Side-chain changes in a minibinder against a putative ArsR family regulator

The binder covers a largely helical surface of its target, a putative ArsR family transcriptional regulator from Actinomycetes. Alanine, leucine and aromatic side chains make this surface mostly nonpolar, with a few charged groups among them. Both the structures and the judgements of binding given here come from computation, with no experimental measurement behind them.

Target sequence: MTDRPPPRTDCCAPRNTELMPGDRASTLAALFKALADPSRVRLLSYLASARGGTVCACHLPGELGISQPTLSHHLKKLVDAGIITREQRGRWAHYAVVPERLDLARTYLGESLNTSPDDSRPT

Starting binder, 65 residues: SSEDDEKILDLAVEVARKALERKESGSVSLEDVQEEAKELAKELGVDSEAIAAGVAVVVYYYLNS

The two are predicted to dock like this:
Amino acid sequence: MTDRPPPRTDCCAPRNTELMPGDRASTLAALFKALADPSRVRLLSYLASARGGTVCACHLPGELGISQPTLSHHLKKLVDAGIITREQRGRWAHYAVVPERLDLARTYLGESLNTSPDDSRPT
Amino acid sequence: SSEDDEKILDLAVEVARKALERKESGSVSLEDVQEEAKELAKELGVDSEAIAAGVAVVVYYYLNS
Repeated sequence: MTDRPPPRTDCCAPRNTELMPGDRASTLAALFKALADPSRVRLLSYLASARGGTVCACHLPGELGISQPTLSHHLKKLVDAGIITREQRGRWAHYAVVPERLDLARTYLGESLNTSPDDSRPT
Repeated sequence: SSEDDEKILDLAVEVARKALERKESGSVSLEDVQEEAKELAKELGVDSEAIAAGVAVVVYYYLNS
């Protein structure tokens, strides 16, 4: 198999991912900021490990040892960041983690760690 | 600001790099990652221990996924 370069127009065009767009950086930073509270960290960890994929709000205060108003505040912060979803099912809301939102951070970290100084390519 | 956002992203990468190095040398706990994130936050000018803790959680899940 020959390893010839592609046509000039393809190889010379910059990729958007080579220059991080400001909205990607803001989105990623918002994910980390949404987890800037120990209670929100514990809450996300509990939701991420829950069997069945969704968790009823009625069980959360007892499991986390926090008041209902405090819980509602933290859930809203996570929903607003797109990290979890909320669905009202009768009297109680149900919550689930949005793995695709967390994948944004995983993809960024994977890209950044695979670009080590010792693993550089000729320019 | 976009400068503050970039510092947070730089923090996440450095925390992940350090935690990966530690994991390759042995085991790493979430608590280890959180302590490392706090120290790196000071070096990188991220003036929030809470943000450092959030970064550590995401990095820890990255390493274990």

In the starting model, the binder's first helix lays I8, L9 and A12 against target F32, while binder D5 forms a salt bridge with target K33. The third helix reaches the same phenylalanine with V55 and V58, and sets Y62 against target R106, L109, G110 and L113. Each variant carries two binder mutations and is compared with the baseline, the best design up to that point.

With I8→V and L9→F, the design ranks lower. In the baseline, binder I8 rests on target F32 and K33, and binder L9 nestles among target M20, A25, L28, A29, F32 and Y108. Valine shortens one contact and phenylalanine may crowd the other, but the variant cannot be placed reliably, so its contacts are unknown.

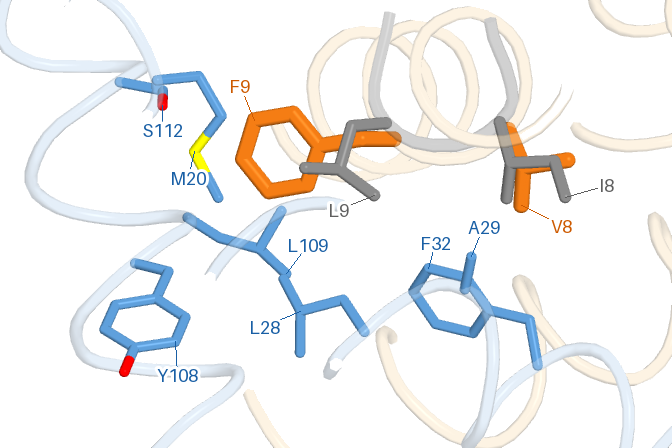
L9→F and I8→V near target L28, F32 and Y108, with old side chains gray, new ones orange and target residues blue. In every panel, a dashed line is a polar contact in that particular model; only those that persist from model to model count as bonds in the text.

V13→I with Y62→R gives a far poorer predicted binder. Binder V13 originally touches target Y108 and S112, and the ring of binder Y62 covers the stretch from target R106 to L113. No dependable arrangement emerges for the variant. Arginine would replace that ring with a positive charge near target R106, a plausible source of repulsion.

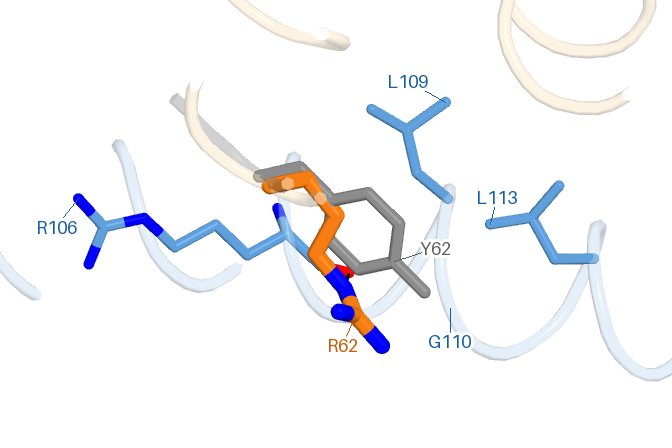
Y62→R beside target R106, L109, G110 and L113.

K42→R with I51→M leaves the ranking about the same. Position 42, in the binder's second helix, makes no lasting target contact with either side chain. Methionine extends the reach of position 51 from target A36 to F32 and K33 as well, but binder A16 loses target L113, possibly offsetting the gain. Neither mutation is kept.

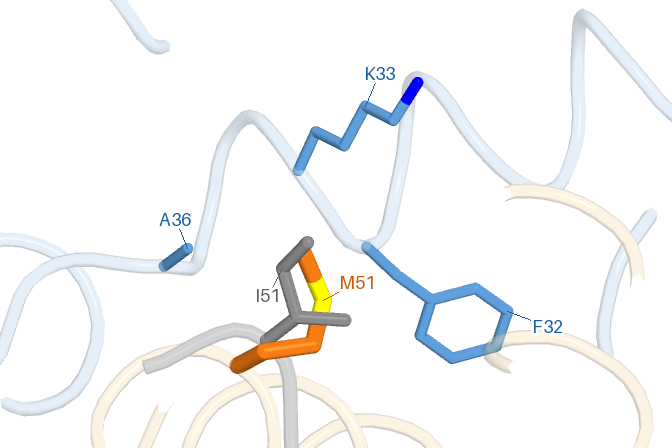
I51→M with target F32, K33 and A36.

The variant carrying V59→A and S65→R is inferior by the score. Binder position 59 only grazes target L109 before and after. At the binder's C terminus, arginine replaces a faint contact with target R106 by a close approach of like charges. That repulsion may outweigh a new contact between binder A16 and target L109.

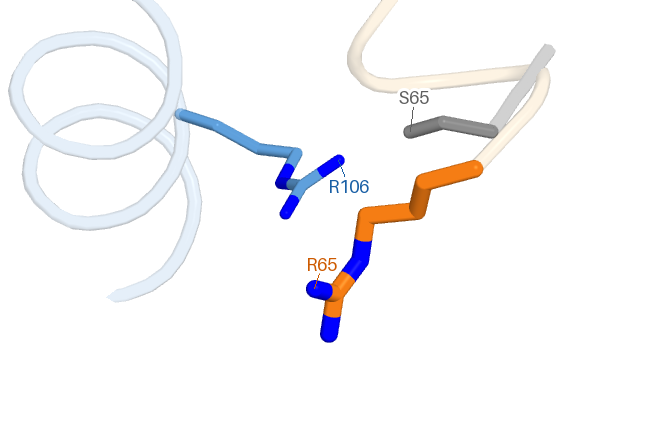
S65→R next to target R106.

When R17→M accompanies Y62→E, the modelled interface deteriorates sharply. Both original binder residues lean on target L113, and the variant has no trustworthy placement. Although glutamate could in principle pair with target R106, it offers little to the neighboring leucines, suggesting that an opposite charge is a poor substitute for the ring's broad surface.

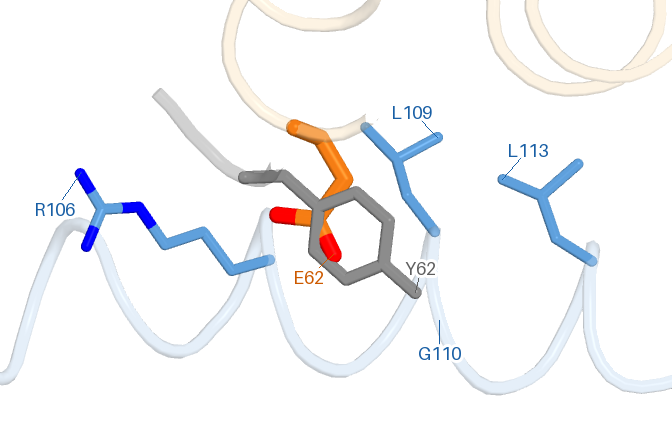
Y62→E among target R106, L109, G110 and L113.

L9→V with Y61→F is roughly equivalent by the score. Valine retains target A25, L28 and Y108 but no longer reaches M20, A29 or F32. Without its hydroxyl, binder residue 61 loses a hydrogen bond to target S45 and merely brushes L44, while binder D5 gains target S26. The contacts do not explain why these losses cost so little. The starting design remains the baseline.

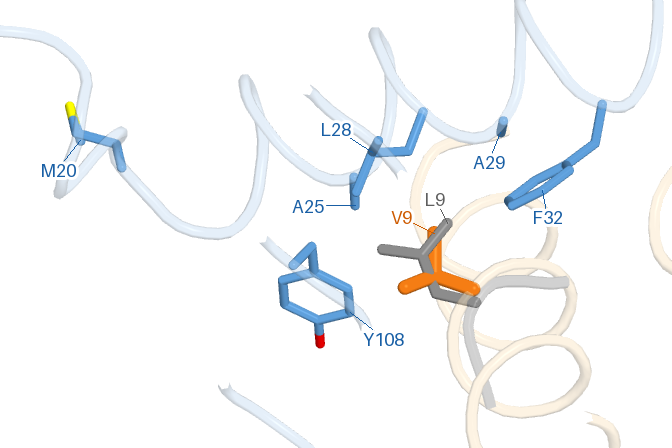
L9→V amid target M20, A25, L28, A29, F32 and Y108.

Combining L9→P and G54→D ranks far lower. Binder L9 normally fills a nonpolar hollow, and binder G54 lies just within reach of target F32 and L35. The new contacts are uncertain, but either change could be disruptive: proline breaks helical hydrogen bonding, and aspartate brings charge and bulk to a hydrophobic spot.

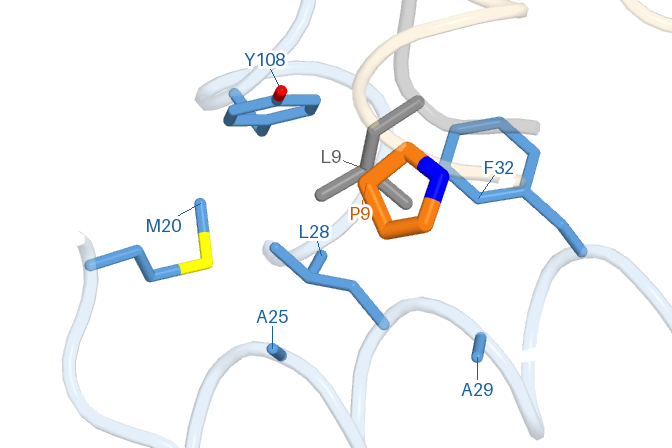
L9→P with target M20, A25, L28, A29, F32 and Y108.

D5→V and R17→L together make a much poorer predicted binder. In the baseline, these residues meet the target at opposite ends of the first helix, D5 at target A29 and K33, and R17 at target L113. Valine cannot form the salt bridge, which may contribute, although the variant's position is too uncertain to tell.

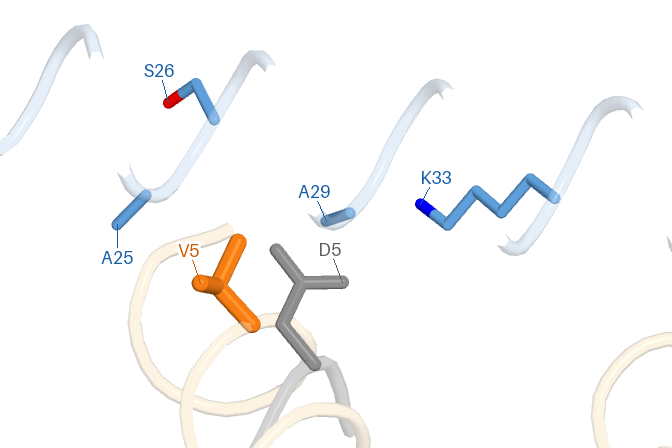
D5→V near target A25, S26, A29 and K33.

The pair I8→W and Y62→Q is markedly inferior by the score. Tryptophan may be too large for the space binder I8 occupies against target F32 and K33, while glutamine offers target L109 and L113 less nonpolar surface than tyrosine does. No reliable complex is available to separate these explanations.

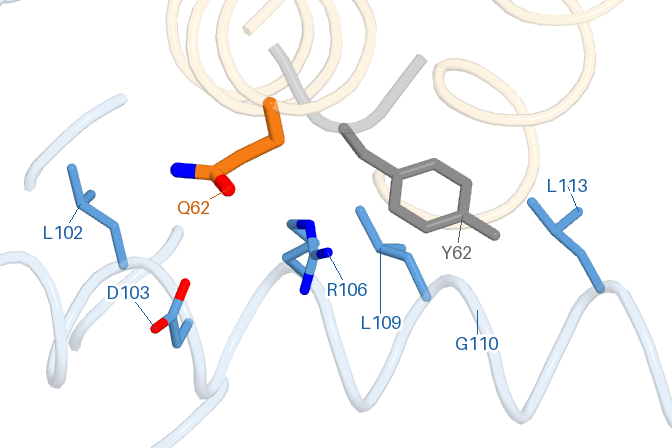
Y62→Q alongside target L102, D103, R106, L109 and L113.

With V13→W and Y62→H, the design ranks much lower. The compact valine beside target Y108 and S112 becomes a bulky double ring, and the tyrosine over target L109 and L113 becomes smaller and more polar. Crowding and lost packing are both plausible, but the model does not settle on a binding arrangement.

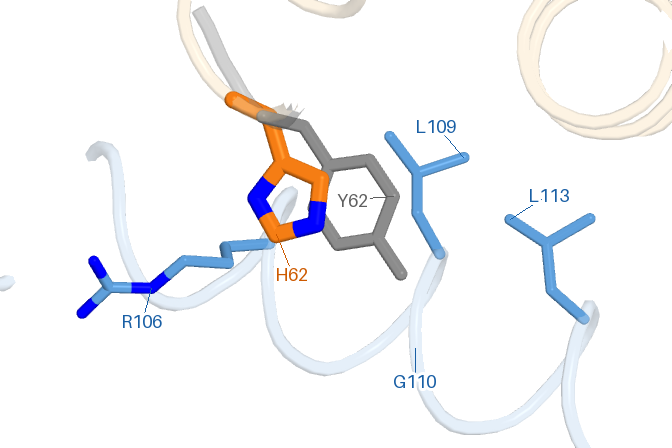
Y62→H, overlaid on the earlier design's pose, with target R106, L109, G110 and L113.

L9→W plus V13→M makes the modelled interface deteriorate greatly. The original binder residues sit one helical turn apart and share target Y108. Enlarging both may overfill the space around that tyrosine, though the new side chains cannot be located with confidence.

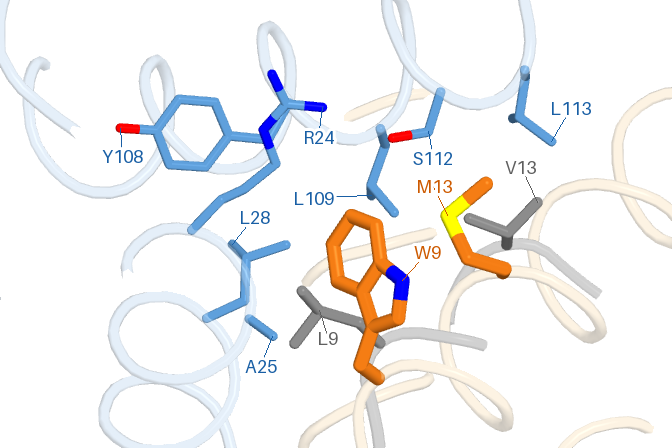
L9→W and V13→M near target A25, L28, Y108 and S112.

D5→T with I8→V yields a far poorer predicted binder. Both baseline residues engage target K33, aspartate through its charge and isoleucine through packing that also includes target F32. The variant's docking is unresolved; losing the charge and trimming the isoleucine may loosen the same region in two ways.

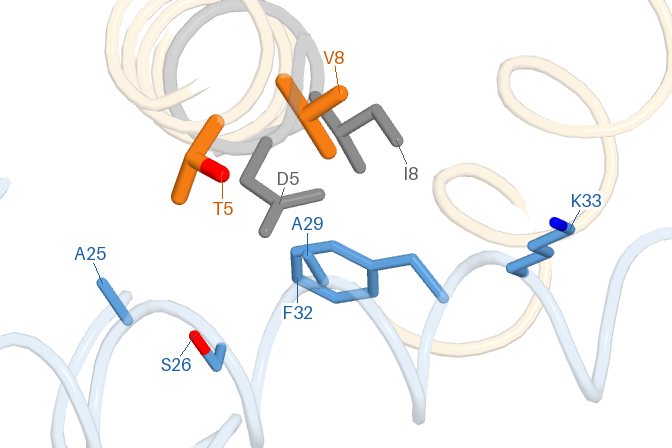
D5→T and I8→V facing target A25, S26, A29, F32 and K33.

The V13→F and S65→Q variant is greatly inferior by the score. It has no credible placement from which to read contacts. Since binder S65 only skims target R106, crowding by phenylalanine near target Y108 and S112 seems the likelier cause, but the mutations are not tested separately.

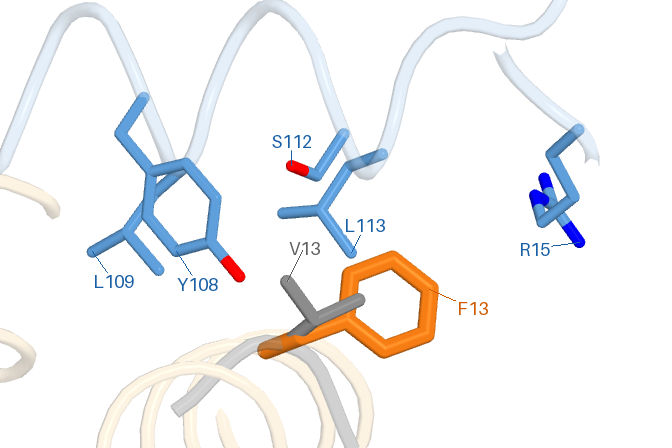
V13→F with target R15, Y108, L109, S112 and L113.

Introducing A12→L and A16→V sends the design far lower in rank. These binder alanines lie against target F32 and L113, respectively, where a methyl group allows a close approach. Larger branched side chains might hold the helices apart, although the resulting geometry is uncertain. The baseline is still the starting design.

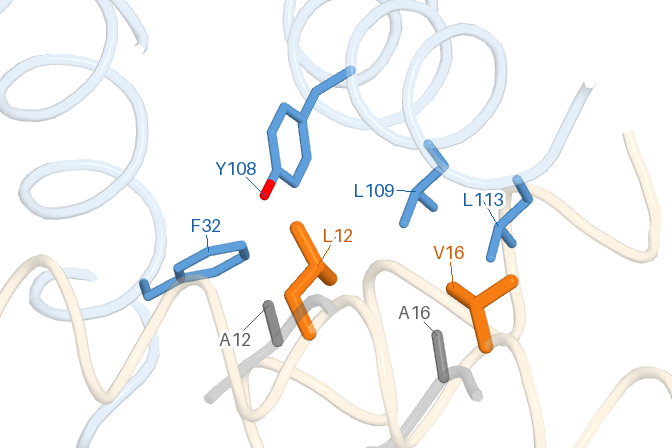
A12→L and A16→V opposite target F32, Y108, L109 and L113.

With E6→M and A50→N, the modelled interface improves. Binder E6 has no persistent partner, whereas methionine lightly touches target A25. In the third helix, asparagine rests on target A36 just as alanine does. A little extra nonpolar contact may help, but these small differences do not clearly explain the gain. Both mutations enter the baseline.

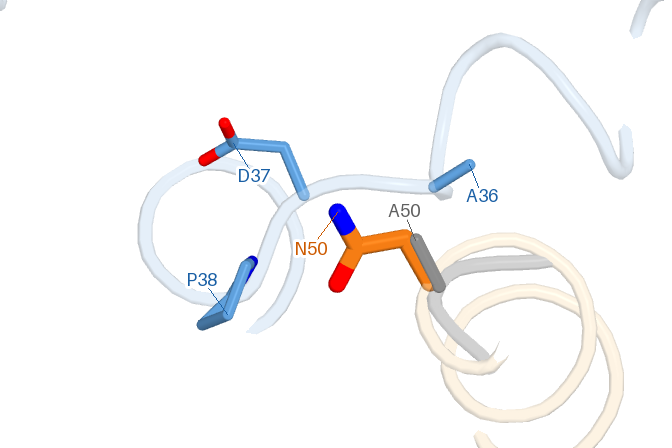
A50→N beside target A36, D37 and P38.

Adding D4→E and A53→L produces a far better predicted binder. Binder position 4 has no stable target contact in either form. Binder A53 scarcely reaches target L35, but leucine lies against target D37, P38 and V41. Elsewhere, binder Y61 gains a hydrogen bond to target D103, and binder S65 settles against target R106. Leucine plausibly fills unused space and helps seat the third helix, though its effect is not isolated. Both mutations are carried forward.

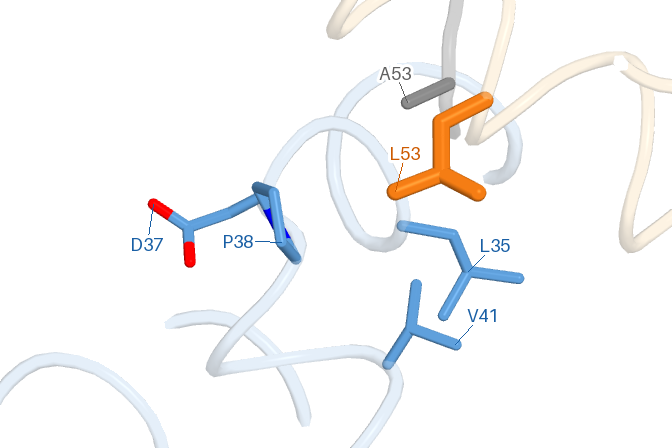
A53→L with target L35, D37, P38 and V41.

Against this baseline, L9→Q with Y61→F ranks far lower. Glutamine keeps target A25 and Y108, hydrogen bonding to the latter, but gives up M20, L28, A29 and F32. Phenylalanine loses the bond to target D103 and the packing against L102 and R106. Y61→F is tolerated alongside L9→V in the starting background, so the difference may reflect a polar residue in a nonpolar hollow, the tyrosine's new partners, or both.

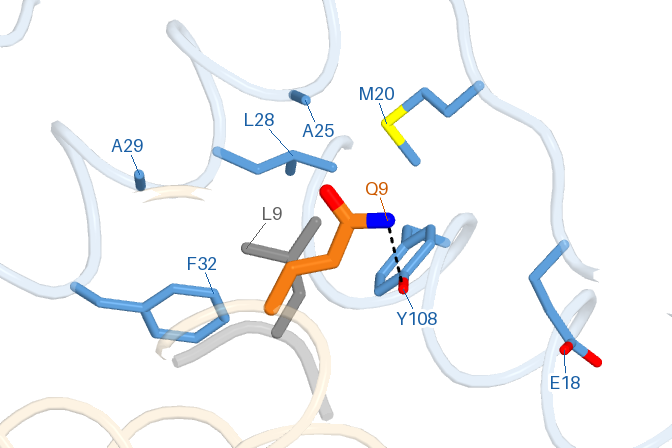
L9→Q among target M20, A25, L28, A29, F32 and Y108.

D5→N combined with V57→A is inferior by the score. Asparagine still touches target A29 but exchanges the salt bridge to K33 for a hydrogen bond. Alanine keeps target V41 and loses L35. Binder L53 also parts from target V41, and binder S65 from target R106, suggesting a loosening that spreads along the third helix. The baseline is retained.

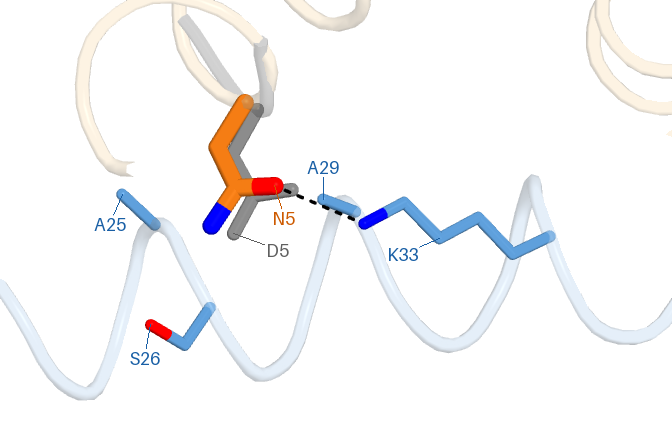
D5→N near target A25, S26, A29 and K33.

L44→F with I51→M is superior by the score and becomes the baseline. Binder position 44, in the second helix, has no regular target contact before or after. Binder I51 here touches only target K33, whereas methionine spans F32, K33 and A36. The wider contact may help, but I51→M gives no net gain when paired with K42→R, so the changed background or an indirect effect of binder F44 may matter.

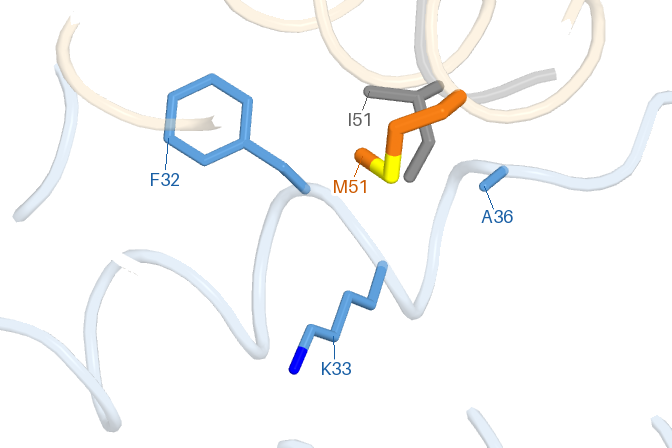
I51→M against target F32, K33 and A36.

This variant is the best design overall and ranks far higher than the start, with a confidently predicted interface. It carries D4→E, E6→M, L44→F, A50→N, I51→M and A53→L.

Final binder: SSEEDMKILDLAVEVARKALERKESGSVSLEDVQEEAKELAKEFGVDSENMALGVAVVVYYYLNS

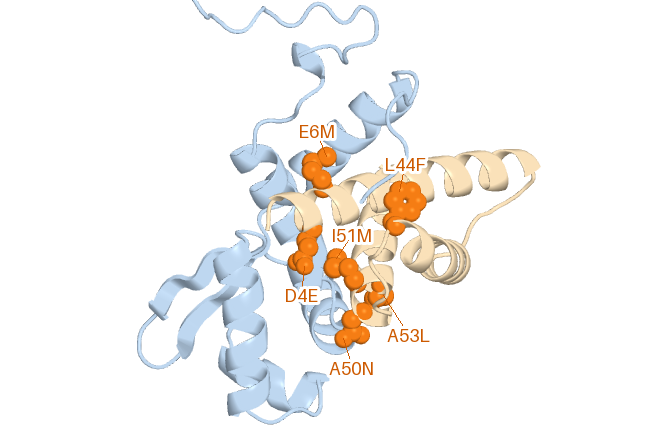
The whole final complex, with the target pale blue, the binder pale orange and side chains that differ from the start shown as orange spheres.

For this target, the predictions favor a closely fitted nonpolar face around target F32, supplied by binder I8, L9, A12, M51, V55 and V58, and extended toward target P38 and V41 by binder L53 and V57. Binder position 9 suits an aliphatic side chain, leucine or, in one background, valine, while positions 12, 13 and 16 appear to prefer compact ones. At the edges, the favored design pairs binder D5 with target K33, bonds the hydroxyl of binder Y61 to target D103, and lays the ring of binder Y62 across target R106, L109 and L113.

The predictions disfavor added bulk along the first helix's contact face, proline or glutamine at binder position 9, loss of the acid at 5, replacement of the tyrosine at 62, and positive charge beside target R106. Because every variant changes two residues, each of these single-position preferences remains an inference.